# Interface edits in an antibody Fv designed against an anti-sigma factor antagonist

The target was an anti-sigma factor antagonist from Planctomycetota.

Target sequence: MSNEHGLIIEIDGAEQPLVRLRGEIDLRSSPMLRERLLDLVERRPQRVILDLSDVQYMDSSGVGTVVELKRRLDRAGAPIVLVGLQPRVRSVFEITKLDQFFKIVDTVEQAQQA

Starting Fv, numbered sequentially along its heavy (H:) and light (L:) chains: VH: QVQLVQSGAEVKKPGSSVKVSCKASGGSISLFYVSWVRQAPGQGLEWMGWILAKYDLENYAQKFQGRVIITADESSNTAYMELNSLKSEDTAVYYCAKQSTGLDKDDDDPDTDGFTIWGQGTMVTVSS VL: DIVLTQTPLSLPVSLGDQASISCRSSQSLLDSDGNNSLHWYLQKPGQSPKLLIYKVSNRFSGVPDRFSGSGSGTDFTLKISRVEAEDLGVYFCSQSLENLKRTFGAGTKLELK

Computed backbone of the complex, before any changes:
């Protein structure tokens, strides 16, 4: 659990981690988030659920961090699911058309169903 | 506004590789999708893949997965398509094409989803 | 992959004729925003393709109003109200529905009788 620069990170589970994020993902918080996510990828998870339902703001540095996570997981053969994009965050993905590239669902329960 | 200029025609032997360049001017190549589309003589259009260089993210058509590598160099504002293990059926004109995003504030076409700008094409001939 | 079937493959016309080209998709092209992700291109002889119509019915910049598009779901039509010499060439429909991947129809050659 990390709480720096307005972002709380909670990771639950080892092989199929649920990453819960709360707060804002921007230039201040993205470096810490990136470090935690890269450590997670090194553990070779089978699947990652990234719960963004409590994230109120994300800028391009945050998008870049999430894209880097997907790129690394794709190389490892592990799927990623994004959960609960609030309207402001969803708009950031739509500007880049990346909302059409990621698997995005509304709830963690939906992400846990195959 | 944005223009895409491709490298010149190439003649290749079967089994070799080709790397075609696509240089952008009037805009940053990192802020839009660059797709590669080919057309064999007298045939239709075939999409090969895209890159969004800002995020070093690419996606390929299944037919070309494992044979095509699409890259970009932001410092030279140039995208590249490399096709490996060439066969005679790879003889075609290869085009790069731009799809706009909202990342570029100066782009007039962010919602078209179509290819608004095309390169002039590069003829690649594969002959034994 | 989403298959686009164009008819006819060859369309002989006289200048001044109305022309109609059909594109049928193997699945619905309606996206989550309510747009049909179907586009039309013209490739004139010796040239790169050029965008004519995007998202079914929107004319791209500089495209004359004699070009119009219609349709929804799986069935789409491009119409030219009065064919001019500069309209001759090959017309392709294309879709961009999922993962920003593309497929194209086989093309319709608009040519003089």
């Amino acid at each position: 659990m990390s709480n720096e620069h307005g972002l709380i990170i909670e990771i639950d589970g080892a092989e199929q981690p649920l990453v819960r994020l709360r707060g804002e993902i921007d230039l201040r918080s993205s470096p810490m988030l990136r470090e935690r996510l890269l450590d997670l990828v090194e553990r070779r998870p089978q699947r990652v659920i990234l719960d963004l339902s409590d994230v109120q703001y994300m800028d391009s540095s945050g998008v870049g961090t999430v894209v880097e996570l997907k790129r690394r997981l794709d190389r490892a053969g592990a799927p990623i699911v994004l959960v609960g994009l609030q309207p402001r965050v969803r708009s950031v993905f739509e500007i880049t058309k990346l909302d059409q590239f990621f698997k995005i669902v509304d709830t963690v329960e939906q992400a846990q169903q195959a | 506004q944005v223009q895409l200029v491709q490298s010149g025609a190439e003649v290749k032997k079967p089994g070799s590789s080709v790397k075609v360049s696509c240089k952008a001017s009037g805009g940053s190549i990192s802020l839009f999708y660059v797709s590669w589309v080919r057309q064999a003589p007298g045939q239709g259009l075939e999409w090969m893949g895209w890159i969004l260089a800002k995020y070093d993210l690419e996606n390929y058509a299944q037919k070309f997965q494992g044979r095509v590598i699409i890259t970009a160099d932001e410092s030279s504002n140039t995208a590249y398509m490399e096709l490996n293990s060439l066969k005679s059926e790879d003889t075609a004109v290869y085009y790069c094409a731009k799809q706009s995003t909202g990342l570029d504030k100066d782009d007039d076409d962010p919602d078209t989803d179509g290819f608004t700008i095309w390169g002039q094409g590069t003829m690649v001939t594969v002959s034994s | 992959d989403i298959v686009l079937t164009q008819t006819p493959l060859s369309l002989p016309v006289s200048l001044g004729d109305q022309a109609s080209i059909s594109c049928r998709s193997s699945q619905s092209l309606l996206d989550s925003d309510g747009n049909n992700s179907l586009h039309w291109y013209l490739q004139k002889p010796g040239q790169s393709p050029k965008l004519l119509i995007y998202k079914v019915s929107n004319r791209f910049s500089g495209v004359p109003d004699r070009f119009s598009g219609s349709g929804s779901g799986t069935d789409f039509t491009l119409k030219i109200s009065r064919v001019e010499a500069e309209d001759l060439g090959v017309y392709f429909c294309s879709q961009s529905l999922e993962n920003l991947k593309r497929t194209f129809g086989a093309g319709t050659k608009l040519e003089l009788k």

All structures were predicted, and every binding outcome was inferred from them rather than measured.

## 1. Edits at L:Asn99 and L:Leu100

Threonine in place of L:Asn99, with tryptophan in place of L:Leu100, was predicted to destabilize the complex relative to the starting design. The asparagine had only grazed target Gln100 and Phe101, and the leucine target Lys97 and Gln100. Threonine formed a hydrogen bond to target Gln100, while tryptophan lay against target Gln100 and Phe101. These closer contacts did not explain the loss, and neither edit was kept.

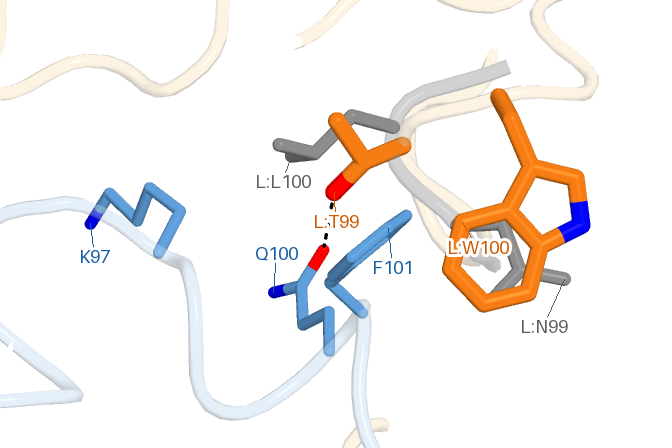
Tryptophan in place of L:Leu100 and threonine in place of L:Asn99, with old side chains in gray, new ones in orange, and target Lys97, Gln100 and Phe101 in blue. The close-ups each come from a single predicted structure, whose polar contacts are dashed; the text follows the consensus of the predictions, so the two can differ.

## 2. Edit at H:Ser28

Asparagine in place of H:Ser28 was predicted to stabilize the complex. Neither residue made lasting contact with the target from this position in CDR-H1, the first heavy-chain binding loop. Elsewhere, H:Leu52 came to rest against target Thr96. The benefit may have been indirect, although the contacts did not show how it arose. This mutant became the best design so far.

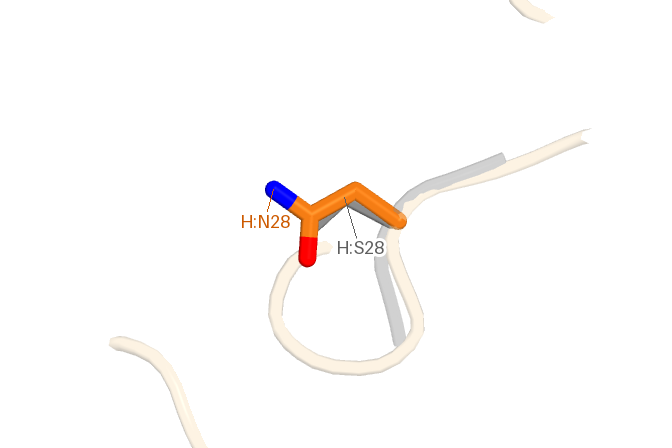
Asparagine in place of H:Ser28, with the old binder laid onto the new pose and no target residue near enough to draw.

## 3. Edits at H:Tyr55 and L:Asn99

Phenylalanine in place of H:Tyr55 and isoleucine in place of L:Asn99 were together expected to hurt binding severely. In CDR-H2, the tyrosine had covered target Ser60, Val63 and Thr96, whereas phenylalanine met Val63, Gly64 and Leu98 in a shifted pose. In the best design so far, L:Asn99 hydrogen-bonded to target Lys70 and paired backbone to backbone with target Gln100. Isoleucine exchanged these bonds for packing against target Gln100 and Phe101.

H:Asp56 gained a salt bridge to target Arg71, but H:Glu58 lost its backbone hydrogen bond to that residue, and H:Leu52 left target Thr96. This mutant could not separate the effects of its edits, and it was set aside.

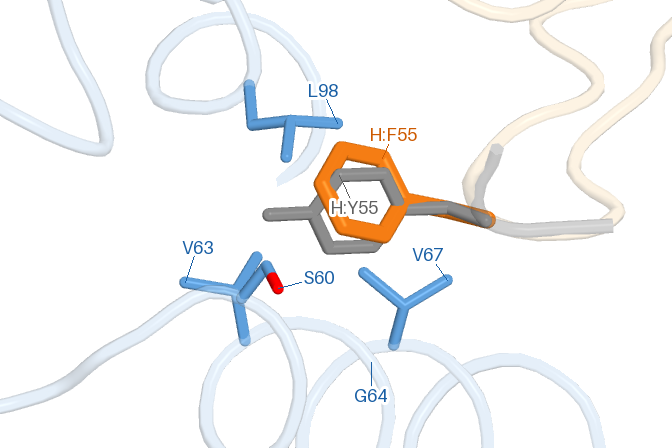
Phenylalanine in place of H:Tyr55 near target Ser60, Val63, Gly64, Val67 and Leu98, with the old binder laid onto the new pose.

## 4. Edits at H:Tyr33 and L:Asn99

With histidine in place of H:Tyr33 and isoleucine in place of L:Asn99, the complex was predicted to be much less stable. The CDR-H1 tyrosine had hydrogen-bonded to the backbone of target Thr96 and leaned on target Lys97. The shorter histidine might not reach that backbone, and isoleucine has no polar group to offer target Lys70. The mutant could not be placed reliably on the target, so its contacts were unknown. Both edits were dropped.

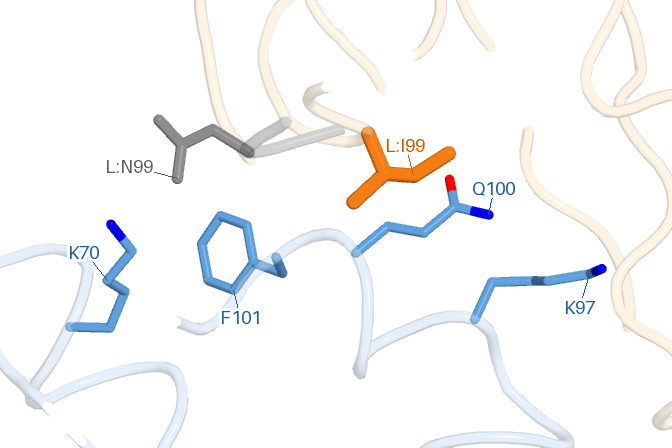
Isoleucine in place of L:Asn99 near target Lys70, Lys97, Gln100 and Phe101, with the mutant laid onto the earlier design's pose.

## 5. Edit at L:Glu98

Asparagine in place of L:Glu98 was expected to hurt and was not kept. The CDR-L3 glutamate had only brushed target Gln100, and asparagine made no persistent contact. In the heavy chain, H:Trp50 lost target Phe101, H:Leu52 lost target Thr96, and H:Tyr55 moved from target Ser60 toward Gly64, Val67 and Leu98. Removing a peripheral charge may therefore have disturbed packing elsewhere.

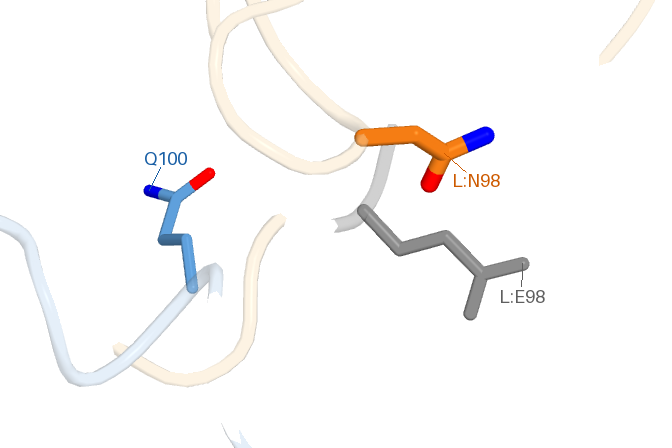
Asparagine in place of L:Glu98, shown with target Gln100.

## 6. Edit at H:Asp111

Placing threonine in place of H:Asp111 was predicted to destabilize the complex. The CDR-H3 aspartate had formed a salt bridge with target Lys97, while the neutral threonine found no steady partner. The pose shifted, and both H:Leu52 and H:Tyr55 lost contact with target Thr96. The charge pair had plausibly helped to position the binder, and the aspartate was retained.

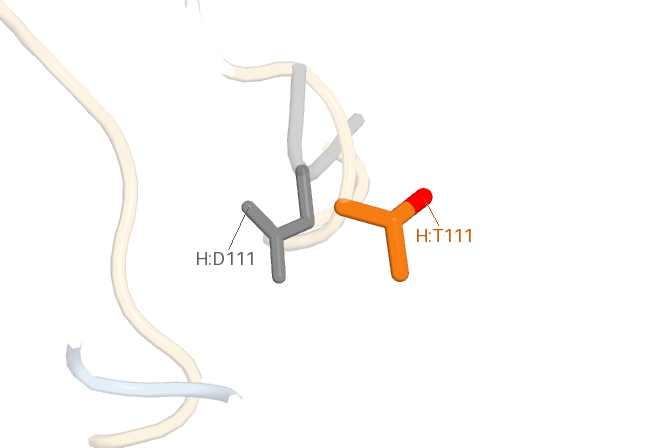
Threonine in place of H:Asp111, with the old binder laid onto the new pose and no target residue within drawing range.

## 7. Edit at H:Asp56

Glycine in place of H:Asp56 was expected to hurt greatly. The aspartate had no regular contact with the target, and glycine added a backbone hydrogen bond to target Arg71. However, H:Asn59 separated from target Phe101, and hydrogen bonds disappeared between H:Asp113 and target Gln100 and between L:Asn99 and target Lys70. Glycine allows more backbone freedom and may have loosened CDR-H2, but the local contacts did not account for so large a loss. The edit was discarded.

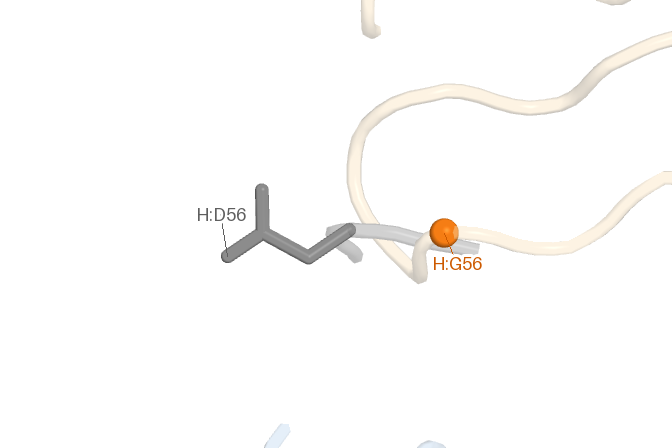
Glycine in place of H:Asp56, with no target residue close enough to show.

## 8. Edits at H:Ser100 and H:Asp113

Arginine in place of H:Ser100, combined with glutamate in place of H:Asp113, was predicted to destabilize the complex strongly. The serine had scarcely reached target Lys97, whereas arginine made a backbone hydrogen bond to it. Glutamate preserved the aspartate's hydrogen bond to target Gln100 but not its salt bridge with Lys97, and H:Tyr33 also lost contact with that lysine. A longer acid may have fitted the site poorly, or the added positive charge may have been unfavorable beside the lysine. Neither edit was tested alone or carried forward.

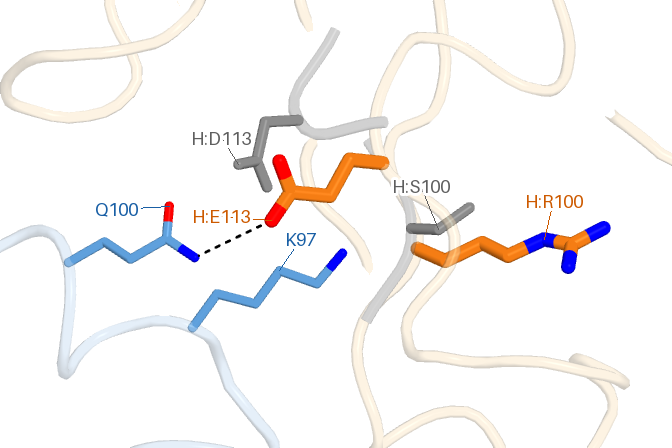
Glutamate in place of H:Asp113 and arginine in place of H:Ser100, with target Lys97 and Gln100.

## 9. Edits at H:Tyr55 and L:Leu100

For glutamine in place of H:Tyr55 with isoleucine in place of L:Leu100, the prediction was a large loss of stability. The tyrosine had rested on target Ser60, Val63 and Thr96, and the leucine on target Gln100 and Phe101. No dependable pose emerged for the mutant. A flexible, polar glutamine may be a poor substitute for a flat ring on this helical surface, although isoleucine's branching near the backbone could also have contributed. The best design so far was unchanged.

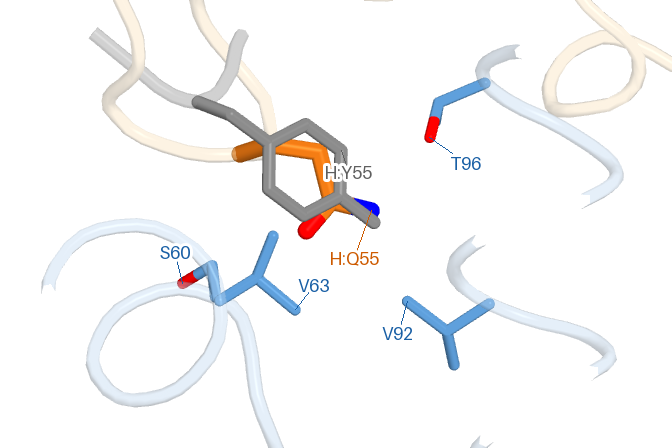
Glutamine in place of H:Tyr55, with target Ser60, Val63, Val92 and Thr96.

## 10. Edits at H:Leu57 and H:Leu103

Phenylalanine in place of H:Leu57 and lysine in place of H:Leu103 were expected to hurt badly as a pair. Phenylalanine kept the leucine's contacts with target Val67 and Leu98 and extended to Arg71 and Phe101. H:Leu103 had sat against target Ile95 and Thr96, but lysine only skimmed Ile95. H:Leu52 and H:Tyr55 also withdrew from target Thr96. A charged residue probably suited this largely nonpolar patch poorly, though the bulkier ring at H:57 could also have displaced its neighbors. The mutant was rejected.

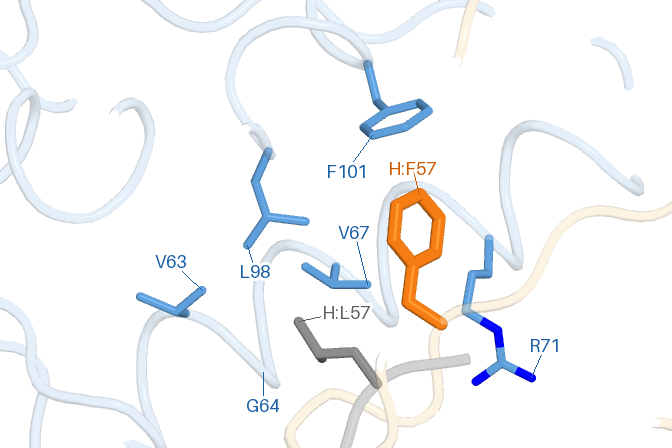
Phenylalanine in place of H:Leu57, with target Val63, Gly64, Val67, Arg71, Leu98 and Phe101.

## 11. Edit at L:Asn99

On its own, isoleucine in place of L:Asn99 was predicted to destabilize the complex greatly. The hydrogen bonds to target Lys70 and the Gln100 backbone gave way to packing against target Lys97 and Gln100. H:Leu52 and H:Tyr55 again lost target Thr96. Nonpolar contact apparently could not replace the asparagine's polar bonds, and the edit was not adopted. Because it sufficed for a large loss, mutants 3 and 4 revealed little about their accompanying heavy-chain edits.

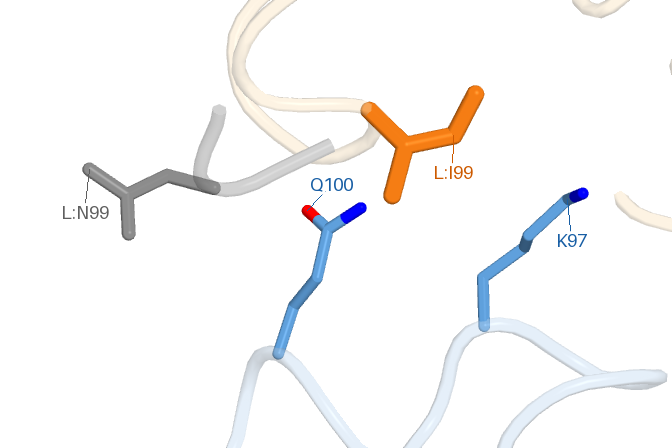
Isoleucine in place of L:Asn99 beside target Lys97 and Gln100, with the old binder laid onto the new pose.

## 12. Edits at H:Tyr33 and H:Leu103

A mutant carrying methionine in place of H:Tyr33 and tryptophan in place of H:Leu103 was expected to form a far less stable complex. The original residues had together engaged target Ile95, Thr96 and Lys97, while the new pose was too uncertain to interpret. Methionine lacks a hydroxyl for the target Thr96 backbone, and tryptophan may have been too large for the leucine's site. Either could have been responsible, and neither was kept.

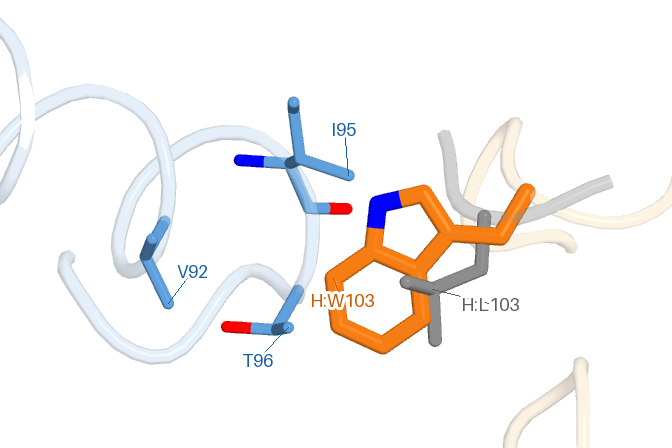
Tryptophan in place of H:Leu103 near target Val92, Ile95 and Thr96, with the mutant laid onto the earlier design's pose.

## 13. Edits at H:Tyr55 and H:Leu57

Phenylalanine in place of H:Tyr55, together with alanine in place of H:Leu57, was expected to help. Phenylalanine held the tyrosine's contacts with target Ser60, Val63 and Thr96 and added Val92. Alanine still touched target Val67 but no longer reached Leu98, and H:Tyr33 lost its packing against target Lys97.

Removing the hydroxyl may have suited the ring to the target's valines, while the smaller neighbor may have given it room to settle. Neither edit was isolated, so the gain belonged to the pair. Both joined H:Asn28 in the best design so far.

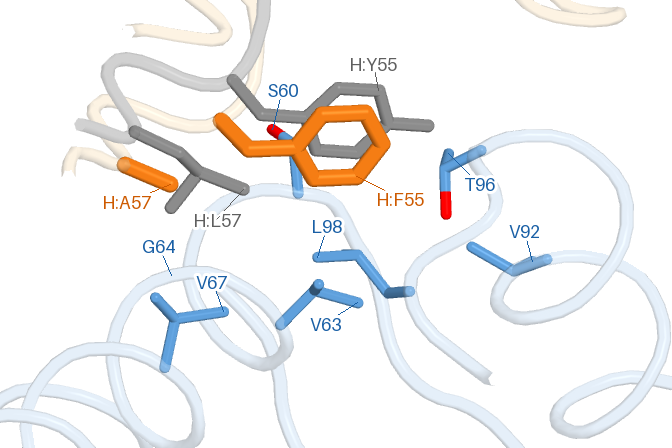
Phenylalanine in place of H:Tyr55 and alanine in place of H:Leu57, with target Ser60, Val63, Gly64, Val67, Val92, Thr96 and Leu98.

## 14. Edit at L:Asn99

In this new background, isoleucine in place of L:Asn99 was predicted to destabilize the complex, though less severely than in mutant 11. It again traded the hydrogen bonds with target Lys70 and Gln100 for packing against Lys97 and Gln100. The adjacent L:Leu100 also lost target Gln100. The repeated result supported a role for the asparagine's polar contacts, and that residue stayed.

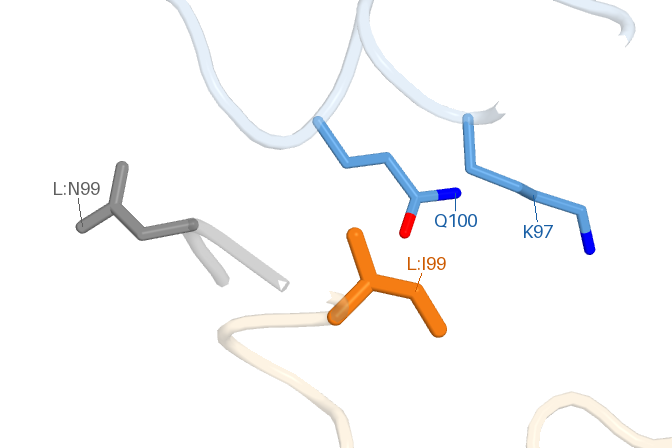
Isoleucine in place of L:Asn99, shown with target Lys97 and Gln100 after laying the old binder onto the new pose.

## 15. Edits at H:Pro110 and L:Leu100

Tyrosine in place of H:Pro110 and methionine in place of L:Leu100 left predicted stability essentially unchanged. Tyrosine maintained the proline's backbone hydrogen bond to target Lys97, added one to the backbone of target Glu94, and lay against target Ile95 and Lys97. Methionine kept the leucine's contact with target Phe101 but lost Gln100. The edits may have offset each other, or each may have mattered little. They were not carried forward.

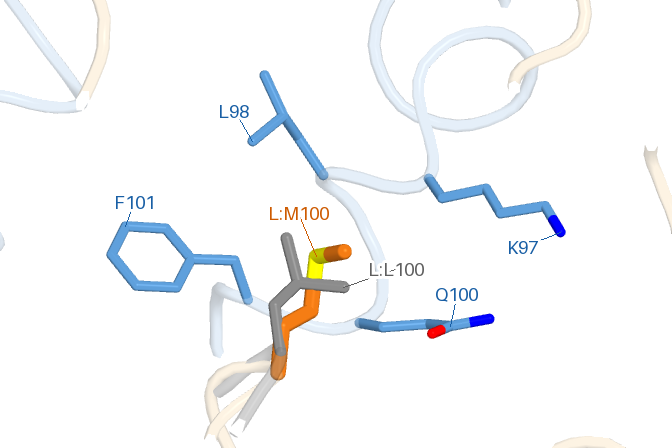
Methionine in place of L:Leu100, with target Lys97, Leu98, Gln100 and Phe101.

## Final design and target preferences

The overall best design was mutant 13, with asparagine in place of H:Ser28, phenylalanine in place of H:Tyr55 and alanine in place of H:Leu57. Its complex was predicted to be far more stable than that of the starting design, and its interface was modelled with confidence.

Final sequence: VH: QVQLVQSGAEVKKPGSSVKVSCKASGGNISLFYVSWVRQAPGQGLEWMGWILAKFDAENYAQKFQGRVIITADESSNTAYMELNSLKSEDTAVYYCAKQSTGLDKDDDDPDTDGFTIWGQGTMVTVSS VL: DIVLTQTPLSLPVSLGDQASISCRSSQSLLDSDGNNSLHWYLQKPGQSPKLLIYKVSNRFSGVPDRFSGSGSGTDFTLKISRVEAEDLGVYFCSQSLENLKRTFGAGTKLELK

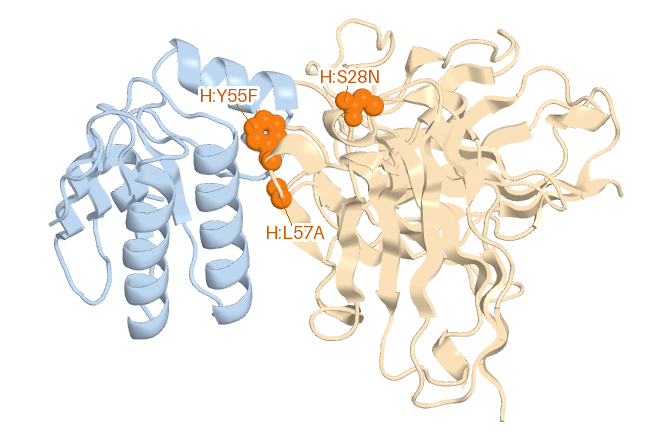
The whole final complex, with the target in pale blue, the binder in pale orange, and side chains that differ from the start as orange spheres.

The predictions favored nonpolar side chains of suitable size against the target's helices. The preferred CDR-H2 combination was an aromatic phenylalanine at H:55, over target Ser60, Val63, Val92 and Thr96, with a small alanine at H:57 beside target Val67. H:Leu52 and H:Leu103 also lay against target Thr96, whose backbone bonded to H:Tyr33, and H:Trp50 and L:Leu100 met target Phe101.

Around this patch, the predictions favored specific polar partners. These were aspartates at H:111 and H:113 near target Lys97, with H:Asp113 forming the final salt bridge, and asparagine at L:99 for target Lys70 and Gln100. H:Glu58 paired with target Arg71 but was never edited.

Single edits argued against isoleucine at L:99, glycine at H:56, and the neutral replacements tried at H:111 and L:98. Paired edits argued, less conclusively, against replacing H:Tyr33 and against glutamine at H:55, phenylalanine at H:57, lysine or tryptophan at H:103, and arginine at H:100 with glutamate at H:113. Overall, the predictions favored preserving the packing around target Thr96 and the polar bonds beside it over simply adding contacts.